# Side-chain replacements in a nanobody directed at D,D-heptose 1,7-bisphosphate phosphatase

The target was D,D-heptose 1,7-bisphosphate phosphatase from Alphaproteobacteria.

Target sequence: MKSPRHTERRYSAPVPESPSSQPPRPALFLDRDGVLNEDHGYVSRWEDFRWIPGAREAVAAFNRAGWLVIVVTNQSGVGRGFYTEDAVRVLHARMAEDLATVGAHIDAFYYAPQHPEAPVDAYRHPDPPLRKPNPGMILQALADWPIDRDASLLIGDKPSDLEAALRAGIKGVLFEGGDLRQFLADEALLPT

Starting nanobody, numbered sequentially rather than by an antibody scheme: QVQLQESGGGLVQAGGSLRLSCTTSGFTFRTYKMSWFRQAPGEEREFVGAISTISGSGDYADSVKGRFTISRDNAKNTFYLQMNSLKTEDTAVYYCARAETDDGDNSPMVWGQGTQVTVSS

Here is the predicted structure of the unmutated complex.
């Protein structure tokens, strides 16, 4: 049996039930591949996963400052048939476990599995709303969490990340490699 | 010229085993992620599995998990699908595929021509 059309499904965890009693907080939106982890093409397994230097420390720094830290990642490897959605969820769970060993956490992961050229109809969409440069993942996070949009920041490594941030009304900054925490320090983007 | 060629298909009884090969040329095989797909008559292509170029770990569709194993031999530029405990619902044309991994995410996948697997009850 084939899956329903993916433009109507959610690809995120966790989803908060009721944030109404919490004041808005700034959010750090992070691309995954090329920002948090080294991008060797369709990274899907913990055995192939390598943190970008300073990535865990950057997450910890924003955690300590009271920011929400949210991953928004295109995962076209699902739609293109190189791994499954379960593989994505397992990898994100392993990232969360590893971050916890240094006292850090990611508040939510959002991924977009669709691709215009997906060989499986369930993931094929000519212009997937969730897939960056479309802002759908960011907009879902803004609706799910008590986020102060104007105080928020997206870090990406591709022009499509910055375009998604722009369309969502969030400041986008391009990371060109190196140590992520040091990059943020050098750009005066670390909180406090 | 990039070429992918599947072989090893045929008729096999349910419960049997079969090993498919995908021989490749025209690119640096060891650096690309490869996958297997299948297509039964009247159905869409379905993901079967893929293997990491780094760890050799595989991701598999639920319908084949535990029965199918993917491997690669970089010295022979060959990508394999070992199919065990075959069922009649595994009857399909099997394709190997390569995707571009850089900014070529919008580029078409490269497909082989397919090999028929028929599982009789």
């Amino acid at each position: 049996m084939k899956s329903p059309r993916h433009t109507e499904r959610r690809y995120s965890a966790p989803v908060p039930e009721s944030p109404s009693s919490q004041p808005p907080r700034p959010a750090l939106f992070l691309d995954r591949d090329g920002v948090l982890n080294e991008d060797h093409g369709y990274v899907s397994r913990w055995e192939d996963f390598r943190w970008i230097p300073g990535a865990r420390e950057a997450v910890a720094a924003f955690n300590r400052a009271g920011w929400l830290v949210i991953v928004v990642t295109n995962q076209s490897g699902v739609g293109r048939g190189f791994y499954t959605e379960d593989a994505v969820r397992v990898l994100h769970a392993r990232m969360a476990e590893d971050l916890a060993t240094v006292g850090a956490h990611i508040d939510a992961f959002y991924y977009a599995p669709q691709h215009p050229e997906a060989p499986v109809d369930a993931y094929r969409h000519p212009d997937p709303p969730l897939r960056k440069p479309n802002p759908g993942m960011i907009l879902q996070a803004l609706a799910d969490w008590p986020i102060d949009r104007d105080a928020s920041l997206l870090i990406g490594d591709k022009p499509s990340d910055l375009e998604a941030a722009l369309r969502a009304g969030i400041k986008g900054v391009l990371f060109e490699g190196g140590d992520l925490r040091q990059f943020l320090a050098d750009e005066a983007l670390l909180p406090t | 010229q990039v070429q992918l060629q599947e072989s090893g298909g045929g008729l096999v009884q349910a419960g049997g085993s079969l090993r498919l090969s995908c021989t490749t040329s025209g690119f640096t095989f060891r650096t690309y992620k490869m996958s297997w797909f299948r297509q039964a008559p009247g159905e869409e292509r379905e993901f079967v599995g893929a293997i990491s170029t780094i760890s050799g770990s595989g991701d598999y569709a639920d319908s084949v998990k535990g029965r199918f194993t993917i491997s690669r031999d970089n010295a022979k530029n060959t990508f394999y699908l070992q199919m065990n405990s075959l069922k009649t619902e595994d009857t399909a044309v099997y394709y190997c595929a390569r995707a571009e991994t850089d900014d070529g995410d919008n580029s078409p996948m490269v497909w082989g021509q397919g090999t028929q697997v028929t599982v009789s009850s």

All structures and changes in binding described here were computed, not measured.

## 1. I54→L/T101→I

In the starting binder, the first parent, I54 of CDR2 lay against target H40, while T101 of CDR3 grazed target G41 and Y42. With I54→L/T101→I, the binder was predicted to hold the target less firmly. The complex could not be modelled reliably, so contacts offered no explanation, and the parent was kept.

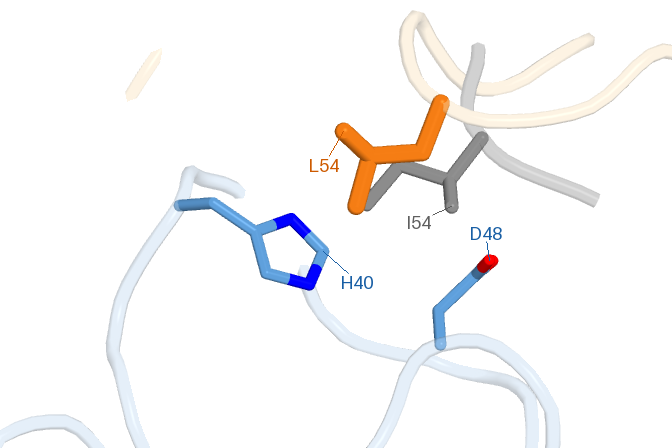
I54→L is shown with the old side chain in gray, the new one in orange, and target H40 and D48 in blue. Dashes in these pictures mark polar contacts in a single prediction; the text goes by what most predictions agree on, which may be fewer bonds.

## 2. M34→P/A99→D

Both binder residues adjoined target F82: M34 of CDR1 brushed it, and A99 of CDR3 rested on it. In the M34→P/A99→D variant, predicted recognition of the target was poorer than in the parent. Its placement was uncertain. Proline may have distorted the backbone, or aspartate may have buried a charge beside the aromatic ring.

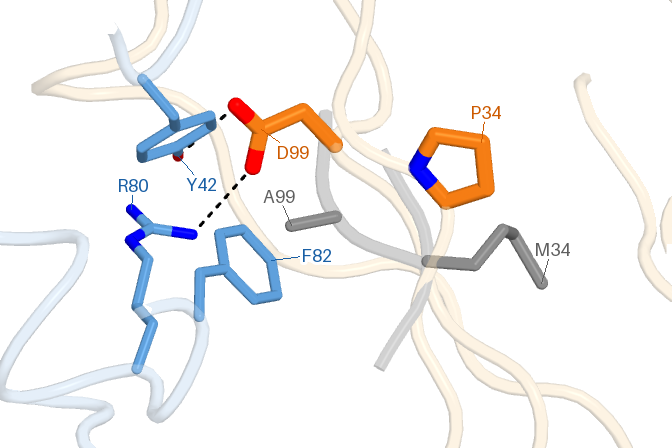
M34→P and A99→D are shown with target Y42, R80 and F82.

## 3. M34→V

This candidate changed only binder M34, with its marginal contact to target F82. The M34→V variant was predicted to be a far stronger binder than the parent, and became the new parent. V34 made no persistent target contact, and two interactions disappeared: the backbone hydrogen bond from binder G58 to target R45, and the packing of binder A99 against target F82. Contacts therefore did not explain the gain. The compact, β-branched valine may have better supported its binder neighbours K33 and S35.

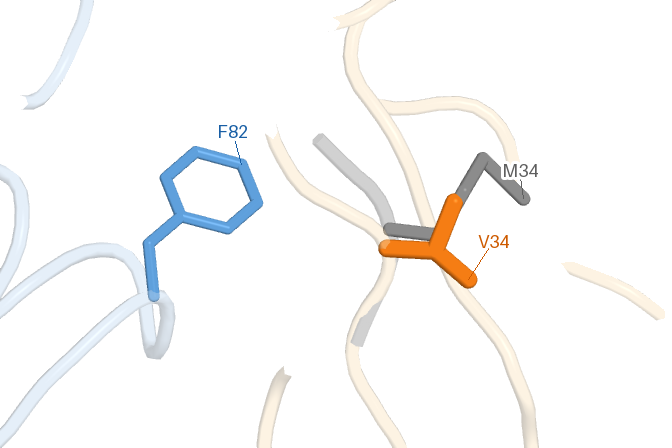
M34→V is shown with target F82.

## 4. S55→K/M109→I

Binder S55 of CDR2 hydrogen-bonded to target D48, and M109 of CDR3 lay across target R80 and F82. In silico, the affinity of the S55→K/M109→I variant declined sharply relative to the parent. No dependable binding geometry emerged. Lysine, despite its complementary charge, may have been too long to reproduce the serine bond, and branched isoleucine may have fitted less well than flexible methionine.

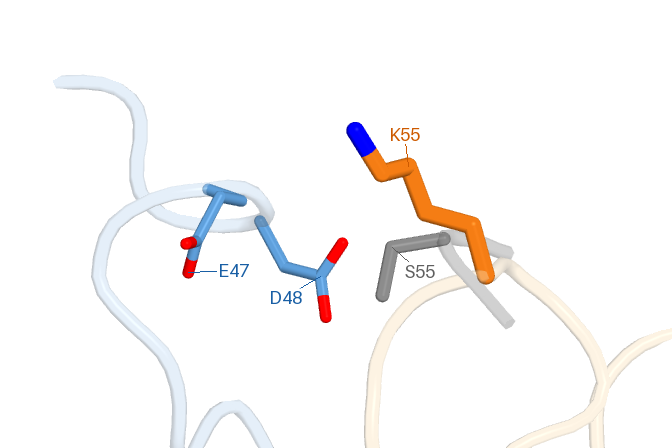
S55→K is shown with target E47 and D48.

## 5. S35→R/A50→Y

Binder S35 of CDR1 hydrogen-bonded to the backbone of target G81, and both it and A50 of CDR2 sat against target F82. With S35→R/A50→Y, the binder was predicted to hold the target much less firmly. It could not be positioned with confidence. Large side chains probably crowded the space that the small ones had left for the target's ring.

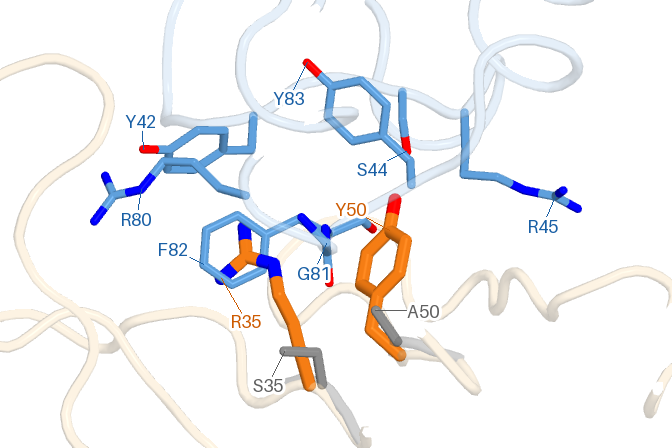
S35→R/A50→Y is overlaid on the parent's pose, with target residues including G81, F82 and Y83.

## 6. M109→Q

Binder M109, which contacted target R80 and F82, was here replaced alone. In the M109→Q variant, computed recognition was far poorer than in the parent. Although no reliable complex was obtained, the loss could be assigned to this position. Glutamine is close to methionine in length, so its polar amide was probably a poor substitute for a nonpolar surface next to target F82.

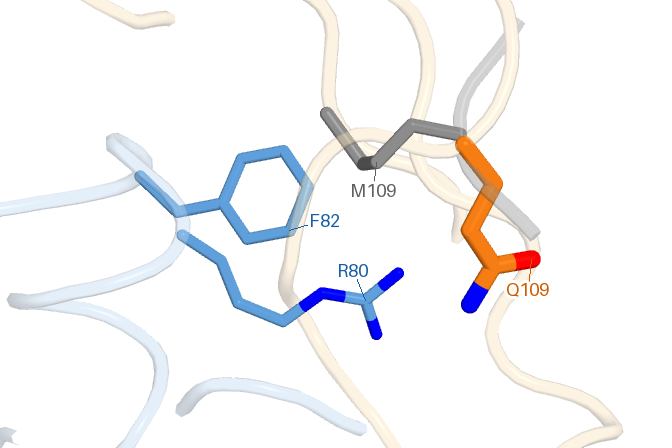
M109→Q is overlaid on the parent's pose, with target R80 and F82.

## 7. D105→S

Binder D105 of CDR3 formed a salt bridge with target R131, hydrogen-bonded to target Y42 and S76, and leaned on target H115. Its backbone bonded to target R80 and H115. The D105→S variant was predicted to be a much weaker binder than the parent. S105 kept only the backbone bonds, and the return of the binder's G58 and A99 contacts did not compensate. Serine was probably too small to engage the surrounding side chains.

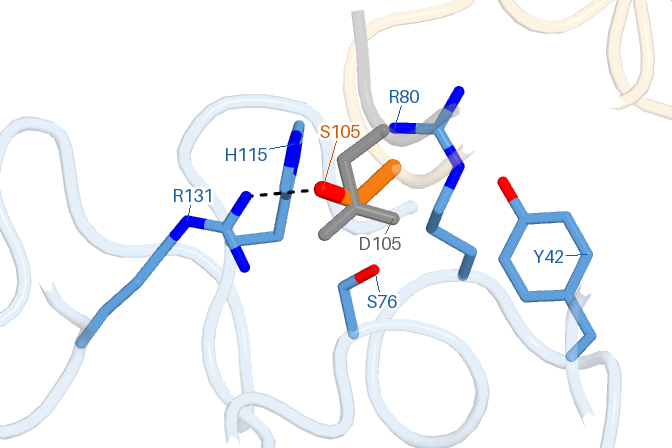
D105→S is shown with target Y42, S76, R80, H115 and R131.

## 8. A50→I/S55→N

In the parent's CDR2, A50 touched target F82 and S55 bonded to target D48. In silico, the affinity of the A50→I/S55→N variant fell far below that of the parent. Its binding mode was unresolved. Added bulk at binder position 50 may again have obstructed the target's ring, although disruption of the serine hydrogen bond was also plausible.

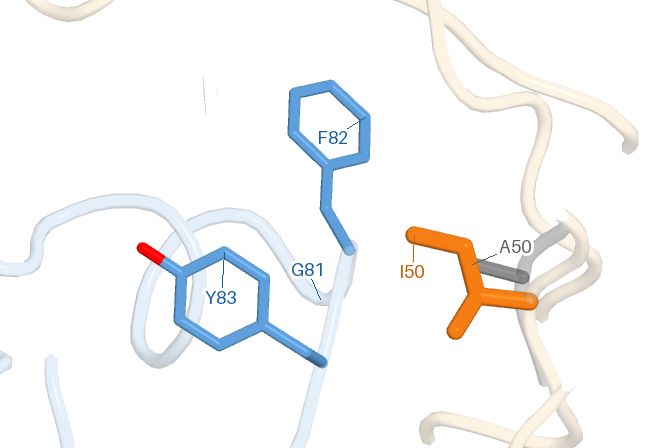
A50→I is shown with target G81, F82 and Y83.

## 9. A50→F/S55→K

The same binder residues, A50 beside target F82 and S55 beside target D48, received larger replacements. With A50→F/S55→K, the binder was predicted to hold the target far less firmly. The model gave no trustworthy arrangement. The result was consistent with limited room at both positions, but neither was ever changed alone.

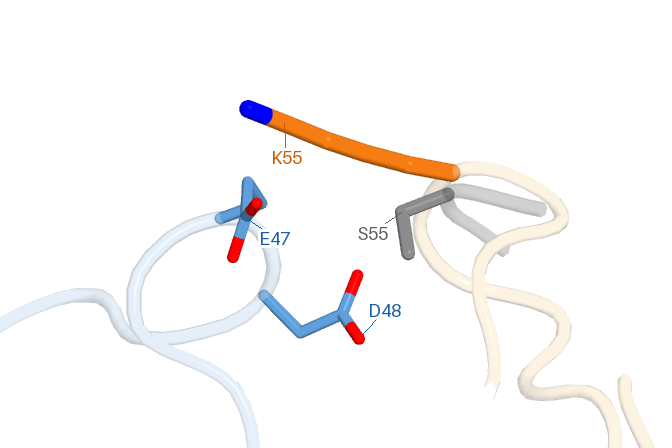
S55→K is overlaid on the parent's pose, with target E47 and D48.

## 10. G56→T/D105→F

Binder G56 of CDR2 had no stable target contact, whereas D105 made its polar network with target Y42, S76 and R131. In the G56→T/D105→F variant, predicted recognition improved over the parent, and both replacements were carried forward.

T56 hydrogen-bonded to target E47 through both backbone and side chain. Binder S57 and G58 gained backbone bonds to target R45, and binder F47 reached target Y83. F105 gave up the salt bridge and side-chain hydrogen bonds but kept the backbone bonds, and its ring nestled against target S76, H115, P116 and R131. This packing may have offset the lost bonds as serine could not, while CDR2 became better anchored. The two contributions were not separated.

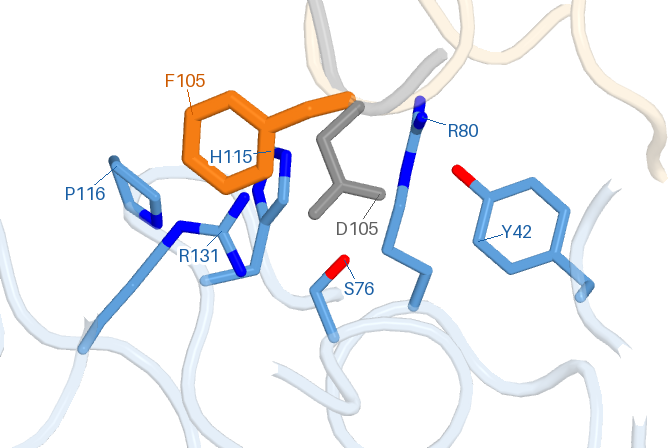
D105→F is shown with target Y42, S76, R80, H115, P116 and R131.

## 11. K33→Y/D59→T

Binder K33 of CDR1 hydrogen-bonded to target S44 and the Y42 backbone, and lay along target Y42 and F82. Binder D59 of CDR2 bonded to target S44, formed a salt bridge with target R45 and touched target Y83. The K33→Y/D59→T variant was predicted to be a far weaker binder than the parent. New contacts could not be assigned, but removing both charged side chains probably dismantled the network around target S44.

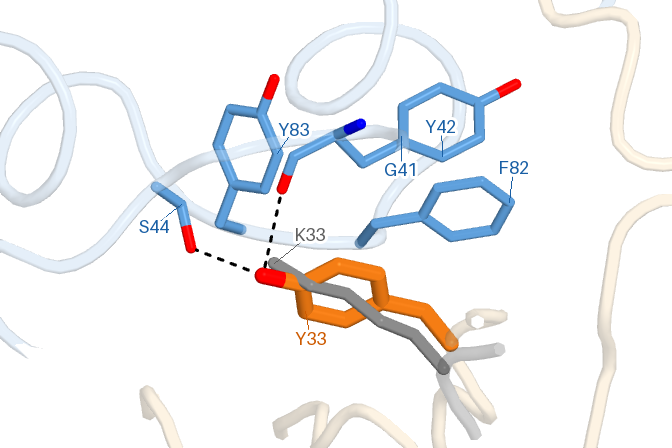
K33→Y is shown with target G41, Y42, S44, F82 and Y83.

## 12. R30→G/F105→D

Binder R30 of CDR1 made no lasting target contact, and F105 lay against target S76, H115, P116 and R131. In silico, the affinity of the R30→G/F105→D variant improved over the parent, which it replaced.

The restored D105 recovered its salt bridge with target R131 and its hydrogen bonds to target Y42 and S76. This polar site may suit a carboxylate better than a ring. G30 did not engage the target, but could have altered loop flexibility or overall charge, so neither replacement could be credited alone.

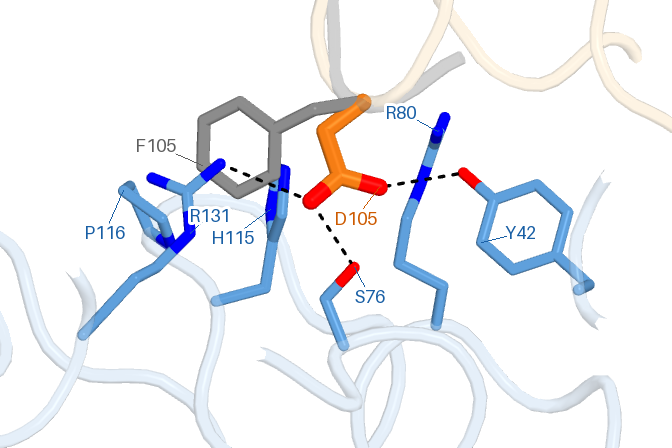
F105→D is shown with target Y42, S76, R80, H115, P116 and R131.

## 13. T31→I/I54→D

Binder T31 of CDR1 skimmed target H40, and I54 now rested against target D48. With T31→I/I54→D, the binder was predicted to hold the target much less firmly. I31 made no consistent contact, while D54 placed its negative charge close to target D48. Binder S55 lost its bond to that aspartate, and binder F47 lost contact with target F82 and Y83, although binder S57 gained a hydrogen bond to target R45. Charge repulsion was a likely contributor, but was not isolated.

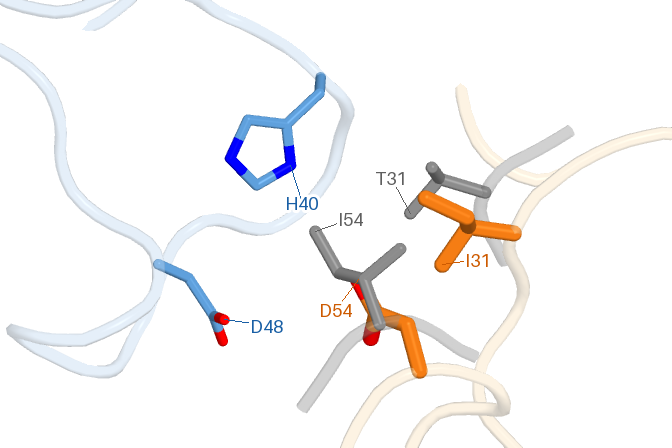
T31→I and I54→D are shown with target H40 and D48.

## 14. T31→Q/T56→Y

Binder T31 was only lightly in contact with target H40, whereas T56 was hydrogen-bonded to target E47. In the T31→Q/T56→Y variant, modelled recognition was far poorer than in the parent. Neither new residue engaged the target steadily, and new bonds from binder S52 and the S55 backbone to target D48 did not make up the difference. The tyrosine hydroxyl probably lay too far from the backbone to substitute for that of threonine, though Q31 may also have contributed.

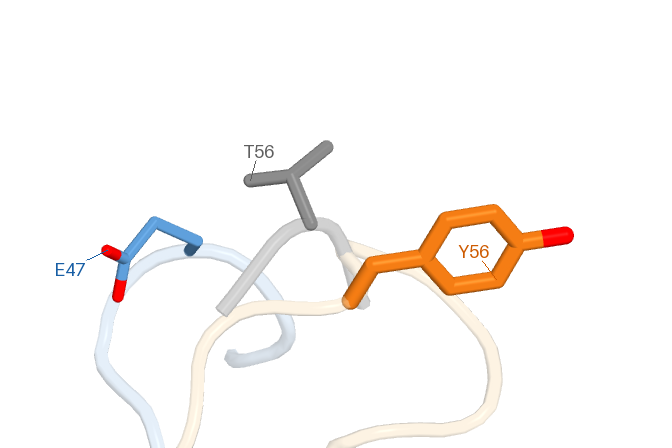
T56→Y is shown with target E47.

## 15. T56→S

This candidate altered only binder T56, whose backbone and hydroxyl both bonded to target E47. The T56→S variant was predicted to be about the same as the parent in binding, and the parent was retained. S56 preserved these bonds, suggesting that a hydroxyl near the backbone mattered more than the methyl group.

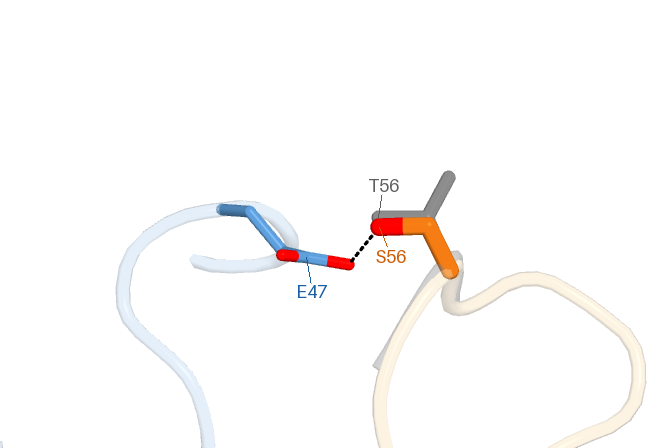
T56→S is shown with target E47.

## Best design and target preferences

Candidate 12 was the best design overall. It differed from the starting nanobody by R30→G/M34→V/G56→T and was predicted to bind far more strongly, through a confidently modelled interface.

Final sequence: QVQLQESGGGLVQAGGSLRLSCTTSGFTFGTYKVSWFRQAPGEEREFVGAISTISTSGDYADSVKGRFTISRDNAKNTFYLQMNSLKTEDTAVYYCARAETDDGDNSPMVWGQGTQVTVSS

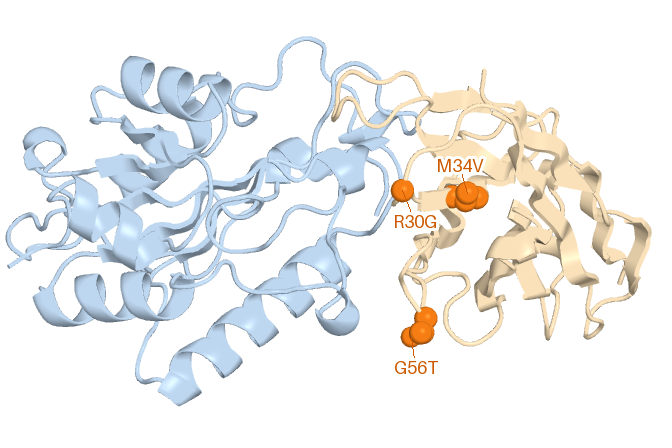
The whole final complex is shown with the target in pale blue, the binder in pale orange, and the side chains that differ from the start as orange spheres.

The predictions favored a binder that enclosed the target loop around F82, using small side chains at S35 and A50, an aromatic framework residue at F47, and a flexible, nonpolar M109. Just outside this contact surface, valine was strongly preferred to methionine at binder position 34.

Around that centre, they favored polar anchors: binder K33 and D59 by target S44, and binder D105 facing target Y42, S76 and R131. Phenylalanine at 105 was tolerated alongside T56, but the best design carried aspartate, together with G30. Against the acidic target residues E47 and D48, the preferred CDR2 had a nonpolar I54 followed by short hydroxyl side chains, with serine at 55 and threonine or serine at 56.

The clearest replacements to avoid were glutamine at binder position 109 and serine at 105. Less certainly, because the evidence came from paired replacements, the predictions also disfavored bulk at 35, 50, 55 or 56, negative charge at 54 or 99, proline at 34, and removal of the charges at 33 and 59.